The site on this Corynebacterium HAD family hydrolase posed a problem of mixed chemistry: aliphatic side chains lay beside arginines, a histidine and a glutamate, spread over helices, a strand and loops. A binder had to cover the nonpolar surface while accommodating the charged and polar groups around it. Variants of a nanobody (VHH) were compared at this site. Every structure and outcome described here was computed by structure prediction, and binding was never measured.

Target sequence: MPEERAMELFQVYLKHYADSWRAYPDAVDALRRALATSATVGIFTNGAQDLQKDKLVRTGLWDDRLVMFATAQLGAAKPQPASYAAVLERLALPAESVLVIGDSLRNDVLGSRAAGMHAIHLDRTGAGEVASLREIEFA

Starting nanobody sequence: QLQLVESGGGLVQAGGSLRLSCTASGSNTNMGWFRQGPGKEREFVAYILARGGSTYYADSVKGRFTISRDNAKNTLYLQMNSLKSEDTAVYYCAAEDRSFATPMVWGKGTRVTVSS

Computed backbone of the complex, before any changes:
């Protein structure tokens, strides 16, 4: 039976966009666990696709099963509502089947929730819903 | 469980002000305002955290709108100043259901129309 829900990881890597190429240790584990499910796993970024993919490759986070949702492909950037709508169109899934995990309350969490998606706010200082990707269980 | 009822919408001239209210029947949780304009996708407007009271705003409303909360009345407010025609929308109150990865609870919405 096809699953009526799919969960997706968004922005599960990098503590710093500019010039930092380090992956958080929990991001490698989280991506591996998410990819072990039947869900589509993607990266939803405002950055340039080639640059962001290169960063994922260099930090050991890239997997050929990952789907990139970057501004140029989507035609809009977070927090523009059209960016979330374009992600849903490309996934061909209902919004309530999508999970976004991100560190930006505005861009990743509240924008996604406005579009009807589920979202988890990651804040490593403890002010969010989770402080580590290890706290997330993937179905 | 949690029920949300918005009020305070109406017709207002550009440059005017309006205050929206949202009465909650449940526990203190993170809450916010979202809106959907004619022919547009629903978008985030303003949000307030239950713990610490931190507030967040969409760029399009920052400096014009103020979210606030009266815990004694279980009421969330949105003060909207310097209104523009672009602010015409149905405004929804929304609250977290305390279970992570659970959908937000949404009110029925209140209509705001800003005339030129």
């Amino acid at each position: 039976m096809p699953e009526e829900r799919a969960m997706e990881l968004f922005q599960v890597y990098l503590k710093h966009y500019a010039d930092s190429w380090r992956a958080y240790p929990d991001a490698v584990d989280a991506l591996r666990r998410a990819l072990a499910t039947s869900a589509t796993v993607g990266i939803f970024t405002n950055g340039a696709q080639d640059l962001q993919k290169d960063k994922l490759v260099r930090t050991g986070l890239w997997d050929d099963r990952l789907v990139m949702f970057a501004t140029a492909q989507l035609g809009a950037a977070k927090p523009q509502p059209a960016s979330y709508a374009a992600v849903l169109e490309r996934l061909a899934l209902p919004a309530e089947s999508v999970l976004v995990i991100g560190d930006s309350l505005r861009n990743d969490v509240l924008g996604s929730r406005a579009a009807g998606m589920h979202a988890i706010h990651l804040d490593r200082t403890g002010a969010g819903e989770v402080a580590s990707l290890r706290e997330i269980e993937f179905a | 469980q949690l029920q949300l009822v918005e009020s305070g919408g109406g017709l207002v001239q550009a440059g005017g002000s309006l205050r929206l209210s949202c009465t909650a029947s449940g526990s203190n949780t993170n809450m916010g305002w979202f809106r959907q304009g004619p022919g547009k996708e629903r978008e985030f407007v303003a949000y307030i955290l239950a713990r610490g009271g931190s507030t967040y705003y969409a760029d399009s409303v920052k400096g014009r709108f103020t979210i606030s909360r009266d815990n004694a009345k279980n009421t969330l407010y949105l003060q909207m100043n310097s209104l523009k025609s672009e602010d015409t929308a149905v405004y929804y109150c929304a609250a977290e259901d305390r279970s992570f990865a659970t959908p937000m609870v949404w009110g029925k919405g209140t209509r705001v129309t800003v005339s030129s």

Residues were numbered sequentially along each chain, without an antibody numbering scheme. In the starting model, binder F34, F44, Y47 and Y56 lay against the target's helices, while binder D59 and E96 formed salt bridges with target R106 and R113, respectively. The binder's third hypervariable loop (CDR3) reached the target strand carrying H118 and I120. Each candidate carried one script-chosen substitution in the template, the best nanobody up to that point.

## Candidate 1: T102G

T102G was predicted to bind more tightly than the starting design and became the template. Both threonine and glycine only grazed target H118, but binder F34 gained contact with target L110. Removing the branched side chain may have let the loop settle more comfortably.

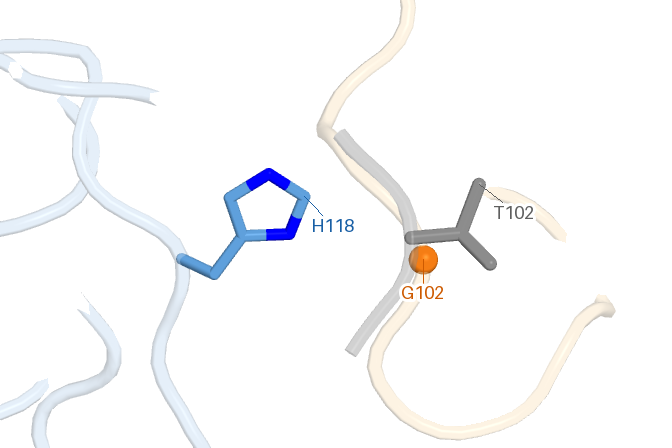
T102G beside target H118, with the old side chain in gray, the new residue in orange and the target in blue. These views use one predicted model apiece and draw its polar contacts as dashes; the text goes by what most predictions agree on, which may be fewer bonds.

## Candidate 2: P103G

With P103G, predicted affinity rose, and the substitution was kept. Glycine largely gave up proline's contact with target H118. Binder F100 moved from target I120 and V130 onto H118, and binder A101 lost its backbone hydrogen bond to that histidine. Meanwhile, binder G102 formed a main-chain hydrogen bond with target A119, suggesting that release from the proline ring let the loop pair with the target strand.

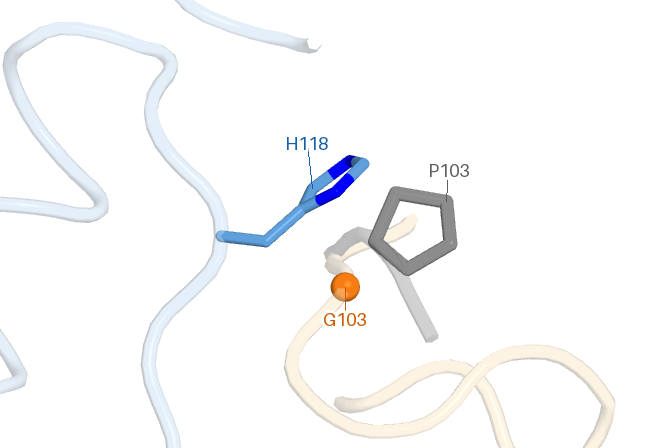
P103G shown with target H118.

## Candidate 3: Y47W

Y47W scored level with the template and was not adopted. Tryptophan preserved the packing against target L110 but lost tyrosine's hydrogen bond to target R113. New contacts may have compensated: binder F34 reached R113, and the binder G102 backbone hydrogen-bonded to target E129.

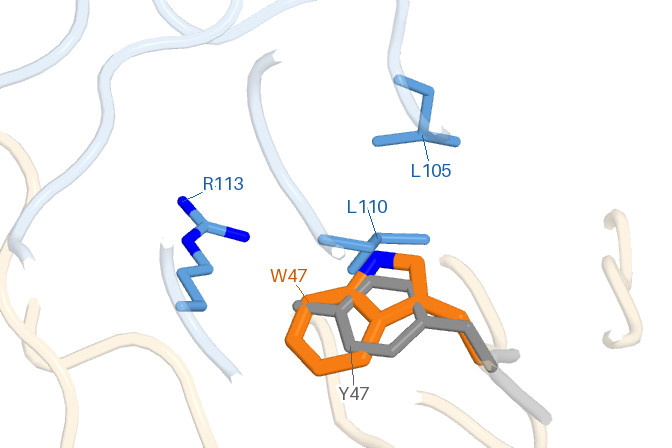
Y47W among target L105, L110 and R113.

## Candidate 4: G102S

G102S scored far below the template. Serine retained the backbone bond to target A119 and added a hydrogen bond to target H118, but binder F100 left H118 and binder Y47 lost its bond to target R113. Even a small side chain here appeared to disturb the surrounding interface.

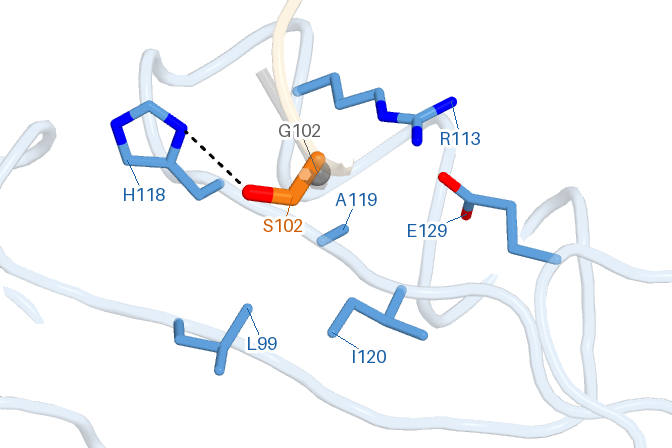
G102S with target L99, R113, H118, A119, I120 and E129.

## Candidate 5: Y56G

Y56G made the modelled interaction much weaker. Tyrosine had rested against target L105, and losing that nonpolar cover was a plausible cause. The glycine variant could not be placed reliably on the target, so its contacts could not be interpreted.

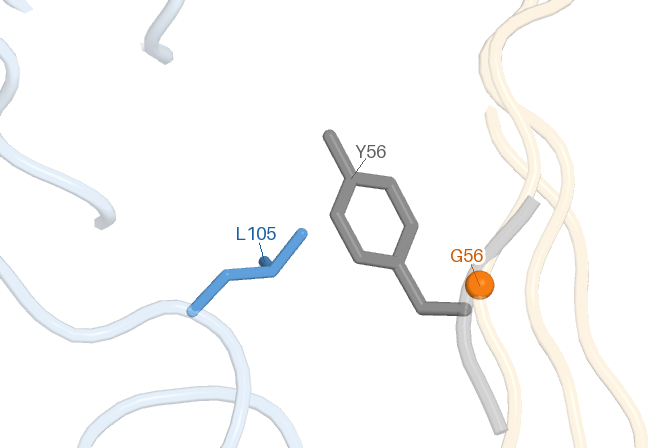
Y56G and target L105.

## Candidate 6: M104Q

M104Q left predicted affinity essentially unchanged, and methionine stayed. Glutamine lay along target R113 as methionine had, suggesting that a flexible side chain of similar length sufficed, whether polar or not.

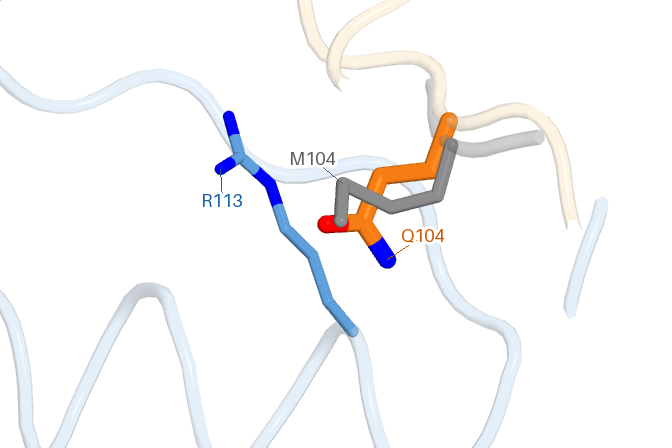
M104Q next to target R113.

## Candidate 7: A101L

A101L outperformed the template in silico and was carried forward alongside T102G and P103G. Alanine had scarcely reached target I120, whereas leucine packed against both I120 and target E129. The longer aliphatic chain probably covered surface that alanine had left exposed.

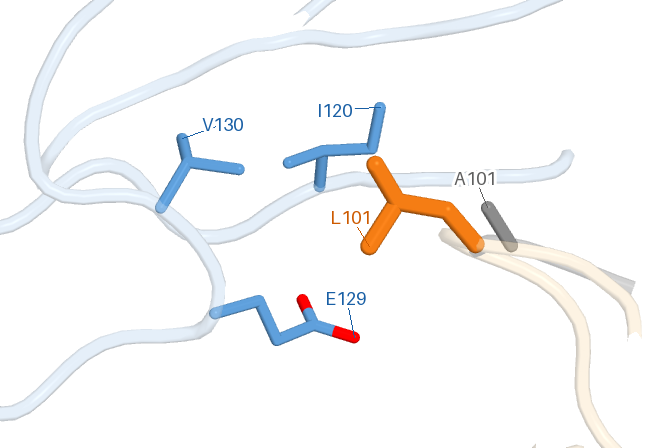
A101L with target I120, E129 and V130.

## Candidate 8: G102Y

Predicted affinity fell sharply with G102Y. Tyrosine kept the backbone bond to target A119 and contacted target L99 and I120, while binder L101 lost its packing on I120 and gained a backbone bond to target H118. Since threonine, serine and tyrosine all fared worse than glycine, the position probably favored a close approach or backbone conformation that side chains hindered.

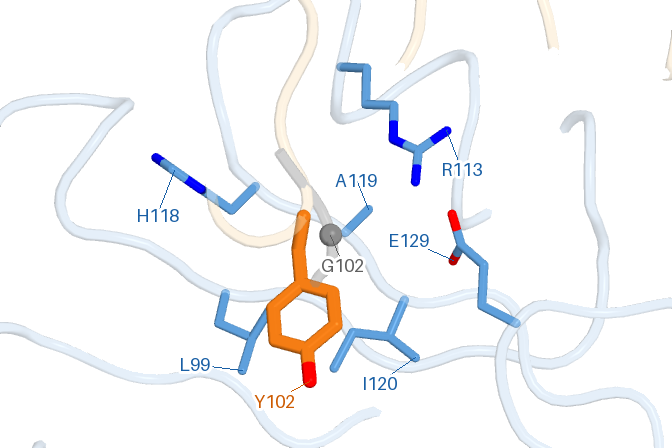
G102Y amid target L99, R113, H118, A119, I120 and E129.

## Candidate 9: F100P

F100P was predicted to bind much more weakly. Phenylalanine's contact with target H118 gave way to a marginal one with target I120. Binder L101 also lost its packing on I120, although the binder G102 backbone gained a hydrogen bond to target R113. Either the missing aromatic ring or proline's backbone restriction could have been responsible; this candidate alone did not separate them.

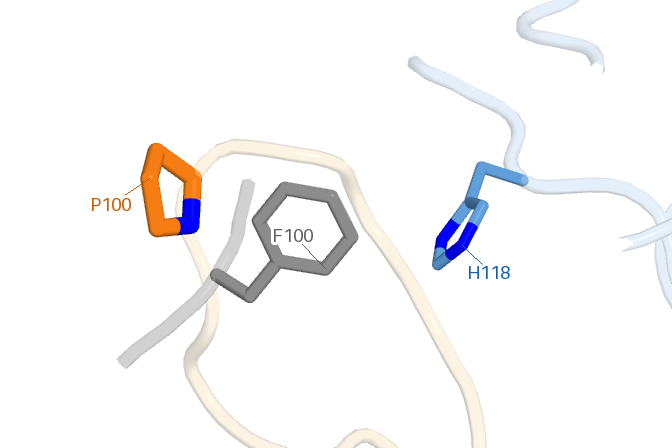
F100P beside target H118.

## Candidate 10: L101F

L101F underperformed the template in silico. Phenylalanine maintained leucine's contacts with target I120 and E129 and extended to target V130, so lost contacts did not explain the decline. The rigid, flat ring may have fitted this surface less well than a branched chain.

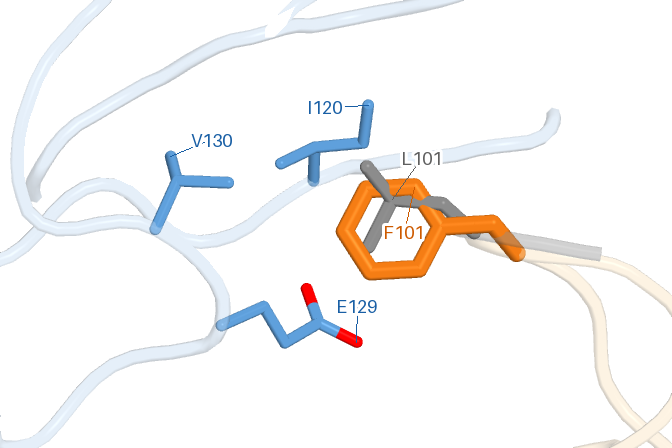
L101F with target I120, E129 and V130.

## Candidate 11: F100S

F100S scored about the same as the template, which was retained. Serine made only glancing contact with target H118, but binder L101 gained a backbone bond to that histidine and packing against target L99. The aromatic ring thus seemed dispensable, pointing to backbone restriction as the likelier problem with proline.

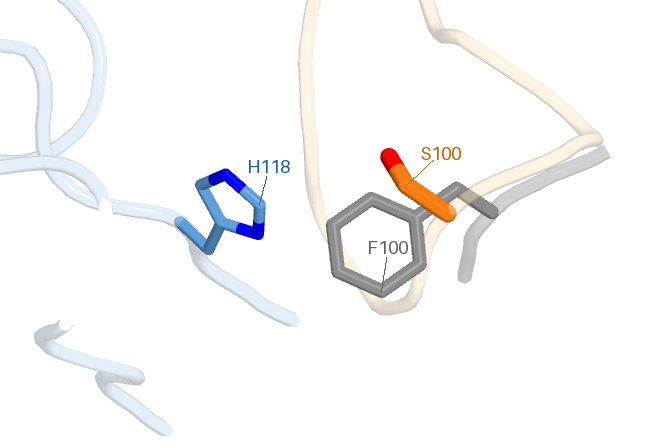
F100S shown with target H118.

## Candidate 12: L101I

The modelled interaction held steady with L101I, and leucine remained. Isoleucine contacted the same target residues, I120 and E129. Aliphatic character and size apparently mattered more than the position of the branch.

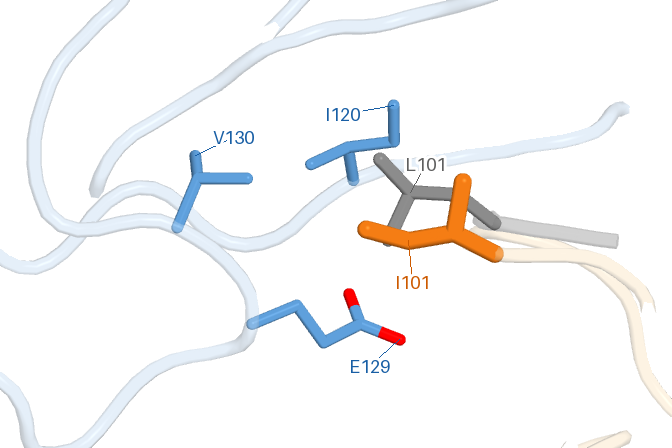
L101I near target I120, E129 and V130.

## Candidate 13: E96F

E96F caused a large fall in predicted affinity. Glutamate had packed against target R113 and formed a salt bridge with it, despite lying near the like charge of target E129. Phenylalanine contacted E129 instead; binder F100 lost its contact with target H118, and the binder L101 backbone bonded to that histidine. Both the lost ion pair and the added bulk were possible causes.

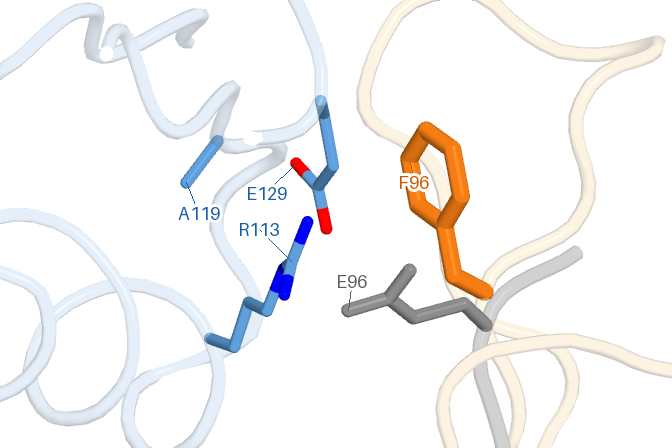
E96F with target R113, A119 and E129.

## Candidate 14: L101D

L101D scored below the template. Aspartate made a backbone hydrogen bond to target H118 but gave up leucine's packing on target I120 and E129. Binder F100 also left H118, while binder F44 contacted target R106 and the binder G102 backbone bonded to target R113. A carboxylate was probably ill suited to a nonpolar patch bordered by glutamate.

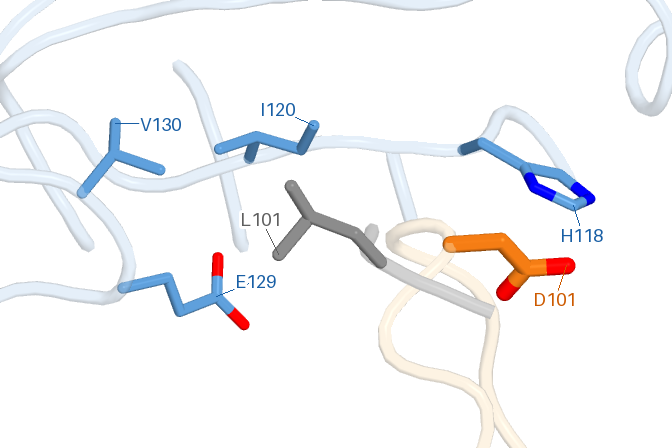
L101D among target H118, I120, E129 and V130.

## Candidate 15: E96P

E96P was predicted to bind about as tightly as the template and was not kept. Proline lacked the salt bridge and only brushed target R113 and E129. Binder Y47 lost its bond to R113 but reached target L105, and binder F44 contacted target R106. These gains, or relief of repulsion from E129, may have offset the losses. Bulk therefore seemed a better explanation for E96F than loss of charge alone.

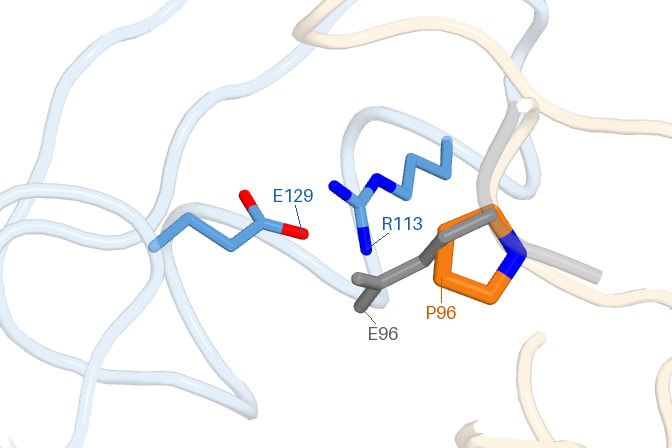
E96P with target R113 and E129.

## Candidate 16: F100Y

F100Y roughly matched the template in silico, so phenylalanine stayed. Tyrosine preserved the contact with target H118 and added a hydrogen bond to target R5. That bond brought no evident benefit, perhaps because water could satisfy the same groups.

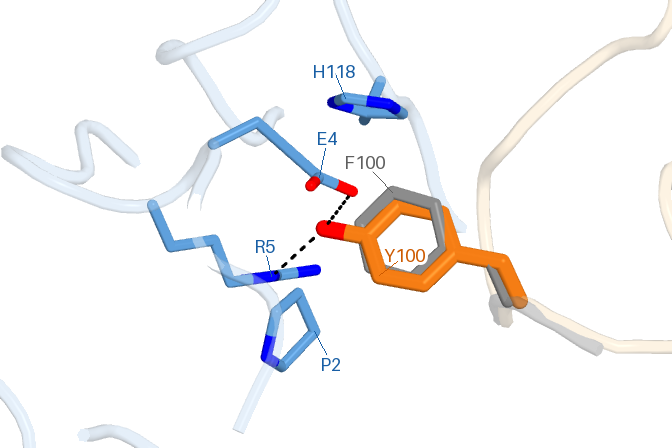
F100Y near target P2, E4, R5 and H118.

## Candidate 17: G103S

G103S made no appreciable difference to predicted affinity and was not adopted. Serine hydrogen-bonded to target H118, which glycine had hardly contacted. Its tolerance suggested that the earlier gain at this position came from removing proline more than from glycine itself.

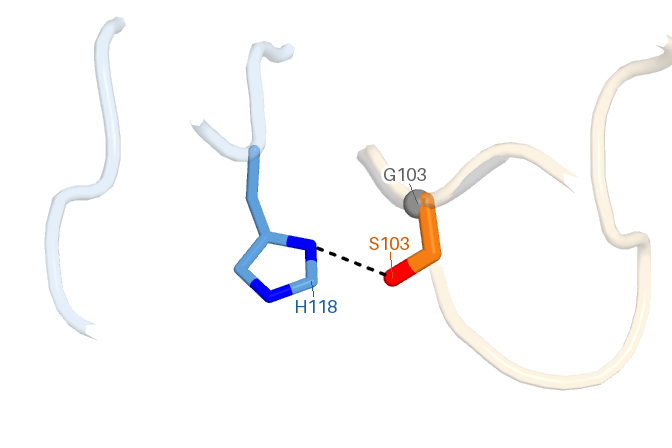
G103S beside target H118.

## Final design and site preferences

The best design overall was candidate 7, which combined T102G, P103G and A101L. It scored far above the starting nanobody, and its interface was predicted with confidence.

Final nanobody sequence: QLQLVESGGGLVQAGGSLRLSCTASGSNTNMGWFRQGPGKEREFVAYILARGGSTYYADSVKGRFTISRDNAKNTLYLQMNSLKSEDTAVYYCAAEDRSFLGGMVWGKGTRVTVSS

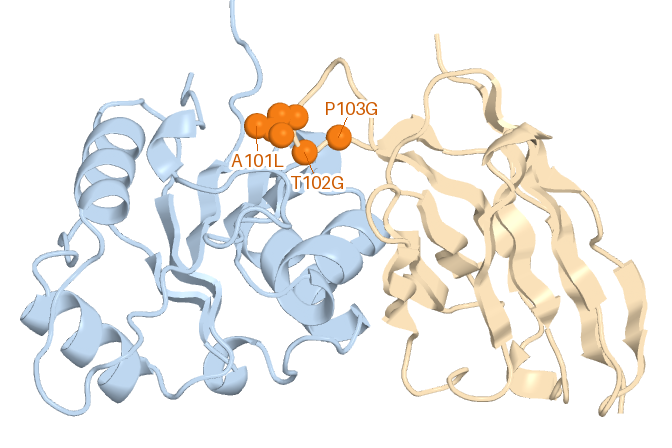
The final complex, with the target in pale blue, the binder in pale orange and the substituted positions 101, 102 and 103 as orange spheres.

Against the target's helices, the predictions favored keeping binder Y56 on target L105 and an aromatic residue at binder position 47 on target L110. Target R113 was surrounded by binder Y47, E96, M104 and W106, although glutamine served at 104 and proline at 96. Other contacts in the final model went untested by substitution: binder D59 paired with target R106, binder F44 met target L110, binder F34 and R42 engaged target A114, and binder E41 lay against target P81 and A85.

Along the target strand, the predictions favored leucine or isoleucine at binder position 101 to cover target I120, glycine at binder position 102 with its backbone bonded to target A119, and glycine or serine at binder position 103. Binder position 100 accepted phenylalanine, tyrosine or serine. In the binder, the models disfavored proline at 100 or 103, every side chain tried at 102, alanine, phenylalanine or aspartate at 101, phenylalanine at 96 and glycine at 56. Added hydrogen bonds and larger side chains did not reliably raise predicted affinity; the site appeared to prefer a loop free to lie along the strand, with a medium-sized aliphatic residue beside the backbone contact.